Biochemist: A single tryptophan sits in a loop of this site, on a DUF3783 domain-containing protein from Terrisporobacter sp. The target sequence is: MSFEKLNQSSISNINDRSCMIIVNFNKKECSMIKNIGRLVGIKDFIFVDSKSGKTIIKDILNDSISDDNEEVWTNKALIFNNITQLKINGFLDSLKKMKMARPLSAVVTDTTIDWTLNKLVYNLIQERQALKSGQTLNH

The starting antibody Fv is: VH: EVQLVESGGGLVQPGGSLRLSCAASGFTFDDYDFTWVRQAPGKGLEWVSYITSNRGDTYYADSVKGRFTISRDNSKNTLYLQMNSLRAEDTAVYYCARADYLDSTIVFDVWGQGTLVTVSS VL: DIQMTQSPSSLSASVGDRVTITCQASQDILGNLNWYQQKPGKAPKLLIYDADSLYTGVPSRFSGSGSGTDFTFTISSLQPEDIATYYCQQNFLIPLTFGQGTKVEIK

Here is the predicted structure of the unmutated complex.
Amino acid sequence: MSFEKLNQSSISNINDRSCMIIVNFNKKECSMIKNIGRLVGIKDFIFVDSKSGKTIIKDILNDSISDDNEEVWTNKALIFNNITQLKINGFLDSLKKMKMARPLSAVVTDTTIDWTLNKLVYNLIQERQALKSGQTLNH
Amino acid sequence: EVQLVESGGGLVQPGGSLRLSCAASGFTFDDYDFTWVRQAPGKGLEWVSYITSNRGDTYYADSVKGRFTISRDNSKNTLYLQMNSLRAEDTAVYYCARADYLDSTIVFDVWGQGTLVTVSS
Amino acid sequence: DIQMTQSPSSLSASVGDRVTITCQASQDILGNLNWYQQKPGKAPKLLIYDADSLYTGVPSRFSGSGSGTDFTFTISSLQPEDIATYYCQQNFLIPLTFGQGTKVEIK
Repeated sequence: MSFEKLNQSSISNINDRSCMIIVNFNKKECSMIKNIGRLVGIKDFIFVDSKSGKTIIKDILNDSISDDNEEVWTNKALIFNNITQLKINGFLDSLKKMKMARPLSAVVTDTTIDWTLNKLVYNLIQERQALKSGQTLNH
Repeated sequence: EVQLVESGGGLVQPGGSLRLSCAASGFTFDDYDFTWVRQAPGKGLEWVSYITSNRGDTYYADSVKGRFTISRDNSKNTLYLQMNSLRAEDTAVYYCARADYLDSTIVFDVWGQGTLVTVSS
Repeated sequence: DIQMTQSPSSLSASVGDRVTITCQASQDILGNLNWYQQKPGKAPKLLIYDADSLYTGVPSRFSGSGSGTDFTFTISSLQPEDIATYYCQQNFLIPLTFGQGTKVEIK
């Protein structure tokens, strides 16, 4: 394969950075996340907490992060950007095998890339609660 | 084997100062967040303060802001609460607790036995 | 700050009775609610997390339900060892606030 050409036509992409955004994990958990990531071929991590809640996902992916959010929410989340479903599944299976907490998880999409971190996390919490209600009703 | 033990409680006059300690054993102290929760005699639980493991960020209830300081010494596996400008309404049993996560939610899964602070003339 | 209001403040029931305690949040907490048990002279213990998930080692007679602002804690068949005060606690936003507590006694 040839190297990237200098005058190549721009290709419209949502974001081509292959990374994870890691939200509200403690020091022990962050070390374990890095180790699991290396095993499945994920090497790029962006660590944030609720202080970045007003930052748009697109800006987080561009390392343009502000710490201006006043609400301090405690929920944990893993956000995958431009990572294959195979690697995502391998990562989540490894978390389960290690009996780590089951954080909220999302993939960055055309829709969610324009959301704030607050909005994304709040939507994930609501989705998890809706799934638990459906499980309760199906017994 | 996982244990938290508070100490440093006692009788103190209004306007005085006291430092509480919470000694941890049986787990890796550095990896956890911690909290102080107090309970006035015959009353309910009141969250007082919180400290994170990842940045050492600190948070306080409005009733204690500017008077209390939470800190941690990871080399000694010890959590502290420095209490200044004490008032009668600060009279309580003070618990330290370890904060951990189950799924995506924070819980206080390990508690100390509590240490009594009495603020009286 | 999110205020948590428990009802009732106390109750008295017979062994084997079904006991129900409610907890109301002053704003939507998105299911981020824990229940703790505190026996006289002891530190609190975690019973329920995420509104409805039973903590390890907790007897199955304890349960929780609810979402949004309205939550319920149930003891399906009260036992003598369940004499305690029960607290709800929201863990969505700091400050991490507790309800006032519900004292449960045997008749």

Numbering runs sequentially along each chain. What is the evidence?

Structural biologist: All structures and binding changes here are computed predictions, not laboratory measurements.

Biochemist: Take heavy-chain Ser53 to Asn and Ser104 to Leu. The first, in CDR-H2, grazes target Asn26 and Lys27. The second, in CDR-H3, rests on target Pro103 and pairs backbones with Lys76.

Structural biologist: The design is predicted to be strongly deleterious. The asparagine contacts target Asn26, and the leucine meets target Arg102, Pro103, Leu104 and Arg128. But the backbone pairing disappears, as does heavy-chain Asp103's salt bridge to target Arg102. Added bulk may displace the loop.

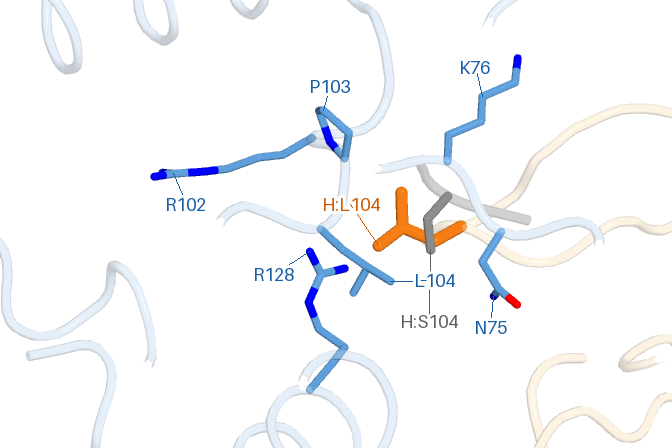
Heavy-chain Ser104 to Leu, old side chain gray and new orange, with target residues including Arg102, Pro103 and Arg128 in blue. Dashes in these pictures mark polar contacts in a single prediction; the discussion ignores those that don't recur across predictions.

Biochemist: What about heavy-chain Asn54 to Asp? The asparagine only brushes target Phe25 and Lys27.

Structural biologist: Predicted affinity increases, making this the running best. The aspartate lies against target Asn26 and Lys27 and hydrogen-bonds to the Lys27 and Lys28 backbone. A carboxylate probably suits the exposed amides where that helix begins, outweighing salt bridges lost nearby.

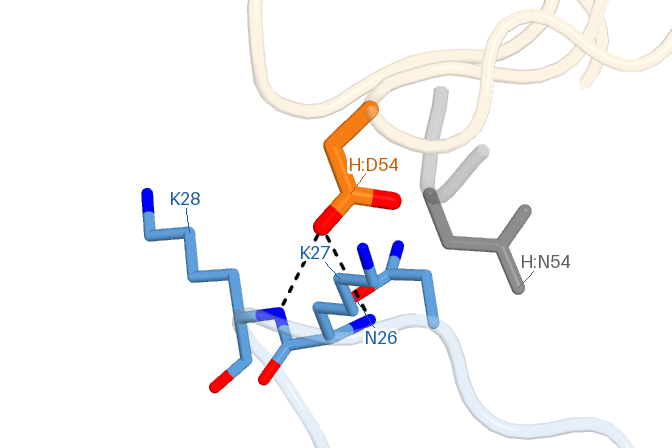
Heavy-chain Asn54 to Asp beside target Asn26, Lys27 and Lys28, with the old binder laid onto the new pose.

Biochemist: And heavy-chain Tyr59 to Leu with light-chain Leu93 to Val? The tyrosine touches target Val72; the original CDR-L3 leucine touches target Glu71 and Trp73.

Structural biologist: The calculation strongly disfavors it. The valine keeps both partners, but heavy-chain Leu59 has no steady contact. Shorter side chains may cover this loop less well, though either edit could be responsible.

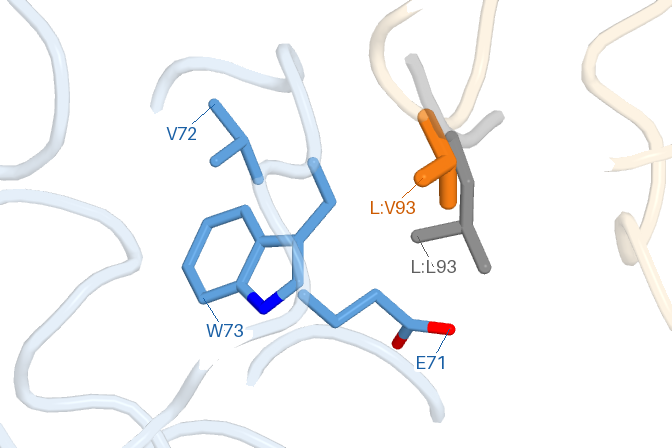
Light-chain Leu93 to Val near target Glu71, Val72 and Trp73.

Biochemist: Suppose that same contact changes by light-chain Leu93 to Lys, alongside heavy-chain Arg55 to Gly. The arginine now just skims target Lys27.

Structural biologist: That is predicted to be neutral, so neither edit is kept. The lysine retains both contacts and adds a salt bridge to target Glu71. Its hydrocarbon stem may substitute for leucine, and the arginine seems dispensable.

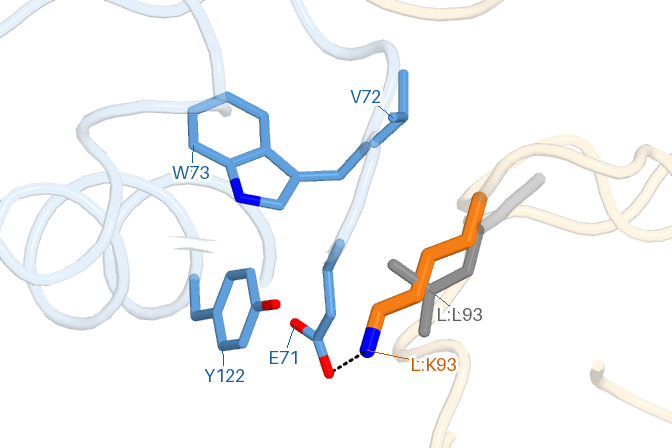
Light-chain Leu93 to Lys near target Glu71 and Trp73.

Biochemist: Consider heavy-chain Asp57 to Lys and Ser104 to Asp. The old aspartate has no steady partner; the serine now pairs backbones with target Arg102 and touches Pro103 and Leu104.

Structural biologist: Together they are predicted to be beneficial, and both join the running best. Heavy-chain Lys57 forms a salt bridge with target Asp49. Heavy-chain Asp104 keeps the serine's contacts, bridges to target Arg128, and hydrogen-bonds to Asn75 and the Lys76 backbone. Charge matching plausibly helps at both places, but their shares cannot be separated.

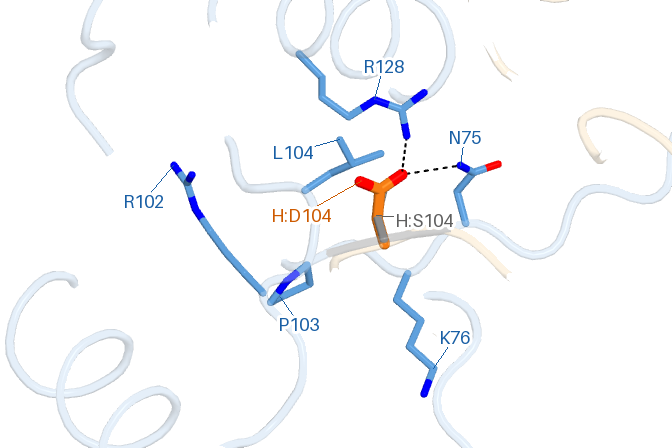
Heavy-chain Ser104 to Asp among target Asn75, Lys76, Arg102 and Arg128.

Biochemist: What if those salt-bridging residues change again, heavy-chain Lys57 to Glu and Asp104 to Glu?

Structural biologist: Predicted affinity decreases. Heavy-chain Glu57 pairs with target Lys51 but sits near the negative Asp49. Heavy-chain Glu104 keeps the bridge to target Arg128 while losing the Asn75 hydrogen bond. Repulsion, excess length or both could explain it.

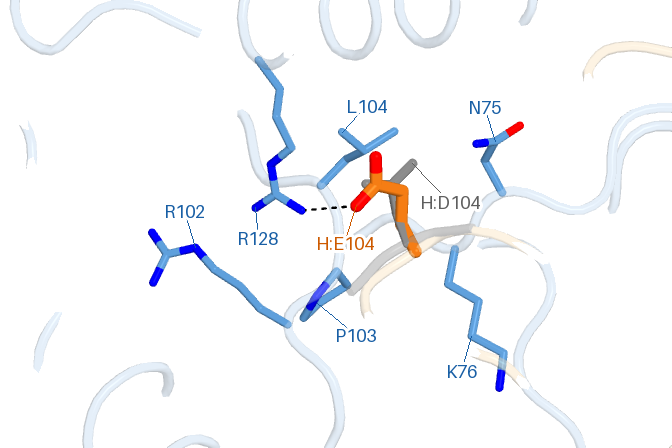
Heavy-chain Asp104 to Glu among target Asn75, Lys76, Arg102 and Arg128.

Biochemist: How about heavy-chain Tyr101 to Phe with light-chain Leu30 to Glu? The tyrosine touches target Thr74 and Lys76 and hydrogen-bonds to the Thr74 backbone. The CDR-L1 leucine covers target Tyr122, Ile125 and Gln126.

Structural biologist: This design is predicted to be severely damaging. No reliable binding arrangement emerges, so new contacts are unknown. Removing a bonding hydroxyl and putting charge against a largely hydrophobic helix patch are both plausible causes.

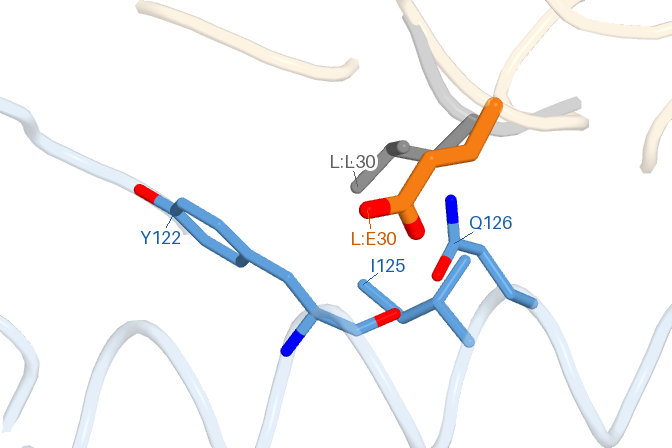
Light-chain Leu30 to Glu by target Tyr122, Ile125 and Gln126, with the variant laid onto the earlier design's pose.

Biochemist: And light-chain Leu93 to Trp alone, where leucine meets target Glu71 and Trp73?

Structural biologist: Predicted affinity decreases sharply. The new ring touches target Glu71 and Tyr122 but leaves Trp73, and some CDR-H3 packing is lost. It is probably too large for the leucine's place.

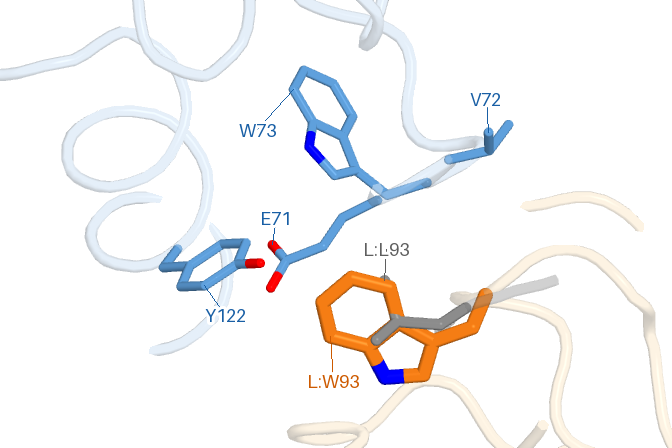
Light-chain Leu93 to Trp near target Glu71, Trp73 and Tyr122.

Biochemist: What does heavy-chain Gly56 to Asp do? That glycine has no consistent target contact.

Structural biologist: It is predicted to be tolerated, without gain, and the running best stays. The aspartate finds no partner either, which likely explains the indifference.

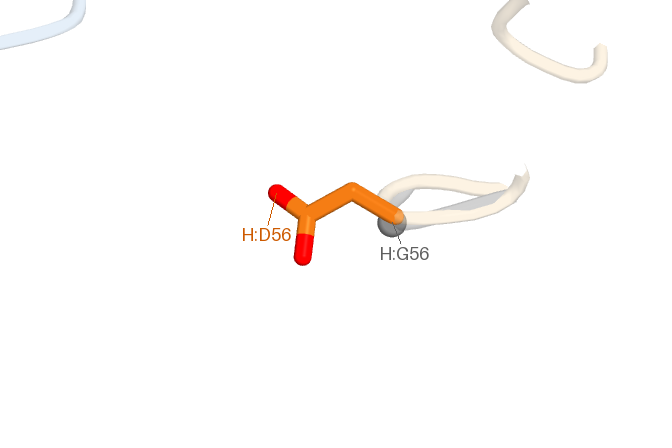
Heavy-chain Gly56 to Asp, with no target residue close enough to draw.

Biochemist: Now light-chain Ser53 to Gln and Phe92 to Trp. The CDR-L2 serine hydrogen-bonds to target Lys132, and the phenylalanine leans on target Tyr122.

Structural biologist: The pair is heavily disfavored by the calculation. The glutamine merely grazes target Lys132, while the larger ring trades target Tyr122 for Trp73 and Ile125. The new contacts apparently fail to repay the losses.

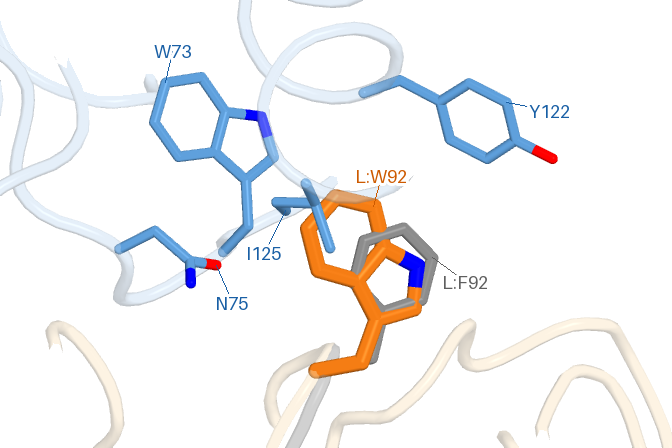
Light-chain Phe92 to Trp among target Trp73, Asn75, Tyr122 and Ile125.

Biochemist: Back beside target Glu71 and Trp73, what about light-chain Leu93 to Gln?

Structural biologist: It is predicted to be highly deleterious, with no trustworthy pose. An amide may offer too little nonpolar surface for target Trp73, whereas lysine carries its polar tip on a longer hydrocarbon stem.

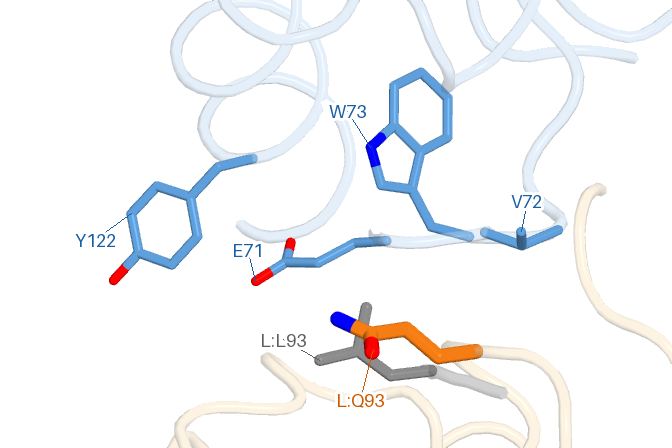
Light-chain Leu93 to Gln near target Glu71, Val72 and Trp73.

Biochemist: And heavy-chain Thr105 to Ile? The threonine makes only glancing contact with target Asn75 and Arg128.

Structural biologist: Predicted affinity is about unchanged, and the edit is dropped. Isoleucine settles against target Arg128, but heavy-chain Asp104 loses its backbone bond to target Lys76, and light-chain Asp50 loses contacts too. These changes may cancel.

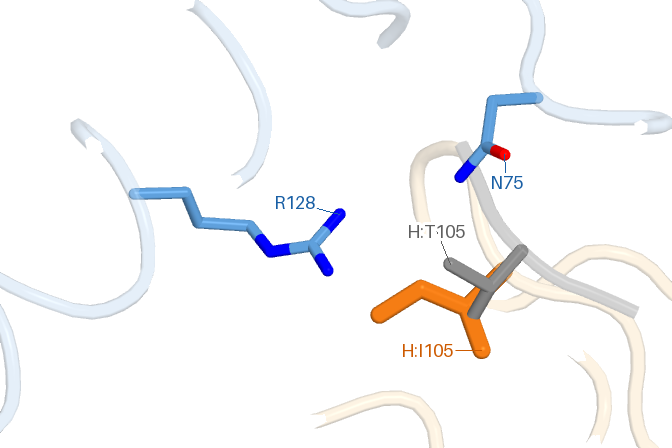
Heavy-chain Thr105 to Ile beside target Asn75 and Arg128.

Biochemist: Take light-chain Asn32 to Tyr and Asp50 to Gly. The asparagine brushes target Asn75, Ile125 and Arg128. The aspartate forms salt bridges with target Arg128 and Lys132.

Structural biologist: The combination is predicted to be very damaging. The tyrosine hydrogen-bonds to target Asn75 and touches Ile125 and Gln129, but glycine offers only a backbone bond to target Lys132. Heavy-chain Asp104 also loses its backbone pairing. Missing charge or crowding by the ring could be responsible.

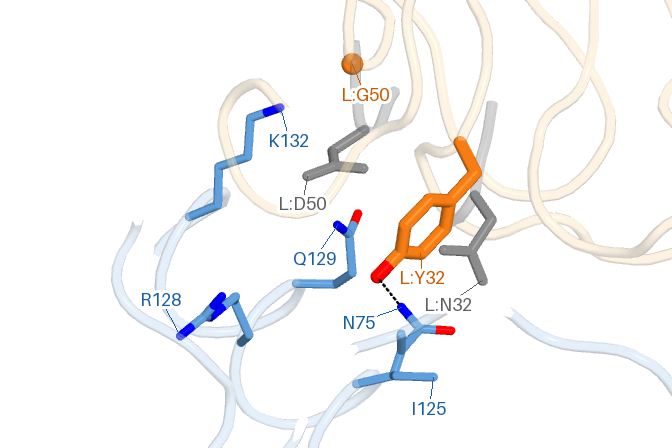
Light-chain Asn32 to Tyr and Asp50 to Gly among target Asn75, Ile125, Arg128, Gln129 and Lys132.

Biochemist: What of heavy-chain Tyr59 to Thr with light-chain Asp28 to Ser? The tyrosine rests on target Val72; the aspartate hardly reaches target Gln126.

Structural biologist: The calculation disfavors them. Neither replacement holds a steady contact. Both designs that shrink this tyrosine lose ground, suggesting its reach matters, although neither isolates it.

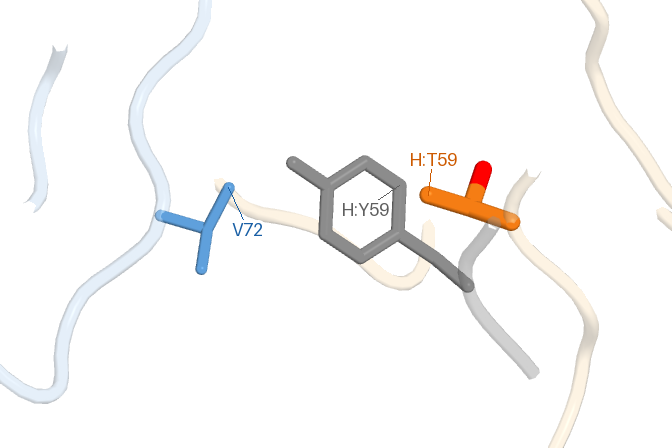
Heavy-chain Tyr59 to Thr beside target Val72.

Biochemist: And heavy-chain Thr105 to Leu with light-chain Asn32 to Gln? Both old residues skim target Asn75 and Arg128, and the asparagine also skims Ile125.

Structural biologist: This is predicted to be advantageous, and both are kept. The leucine lies against target Arg128, while the glutamine hydrogen-bonds to target Asn75 and contacts Ile125. Modest extra reach probably firms up loose contacts, though neither edit can take sole credit.

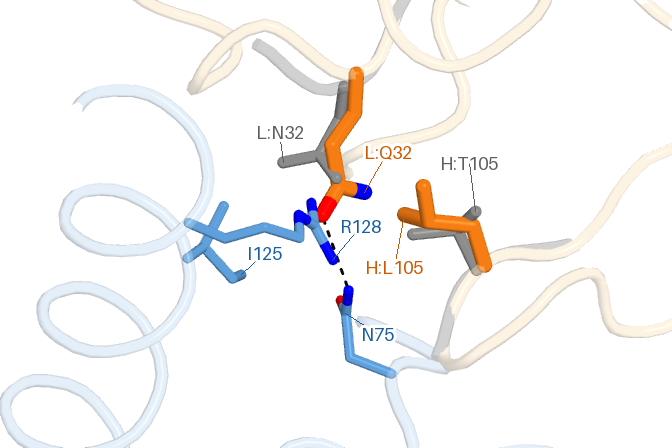
Light-chain Asn32 to Gln and heavy-chain Thr105 to Leu by target Asn75, Ile125 and Arg128.

Biochemist: Which design is best overall?

Structural biologist: That one, with predicted binding far better than the start. It carries heavy-chain Asn54 to Asp, Asp57 to Lys, Ser104 to Asp and Thr105 to Leu, plus light-chain Asn32 to Gln: VH: EVQLVESGGGLVQPGGSLRLSCAASGFTFDDYDFTWVRQAPGKGLEWVSYITSDRGKTYYADSVKGRFTISRDNSKNTLYLQMNSLRAEDTAVYYCARADYLDDLIVFDVWGQGTLVTVSS VL: DIQMTQSPSSLSASVGDRVTITCQASQDILGQLNWYQQKPGKAPKLLIYDADSLYTGVPSRFSGSGSGTDFTFTISSLQPEDIATYYCQQNFLIPLTFGQGTKVEIK

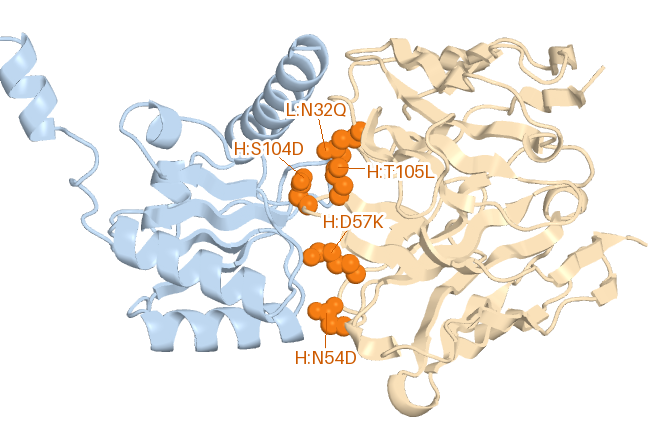
The whole final complex, target pale blue and binder pale orange, with side chains that differ from the start as orange spheres.

Biochemist: So what does this target want?

Structural biologist: The predictions favor matched charges: heavy-chain Asp103 facing target Arg102, heavy-chain Asp104 and light-chain Asp50 facing target Arg128, light-chain Asp50 and Asp52 facing target Lys132, and heavy-chain Lys57 facing target Asp49. They favor hydrogen bonds to the target backbone from heavy-chain Asp54 and Tyr101, and to target Asn75 from light-chain Gln32.

They also favor closely sized packing groups: heavy-chain Tyr59 on target Val72, heavy-chain Leu105 on target Arg128, light-chain Leu93 on target Trp73, and light-chain Leu30 and Phe92 on target Tyr122. They argue most directly against tryptophan or glutamine at light-chain position 93. Paired edits also suggest avoiding oversized rings, lost salt bridges, and acids beside target Asp49 or the hydrophobic helix patch.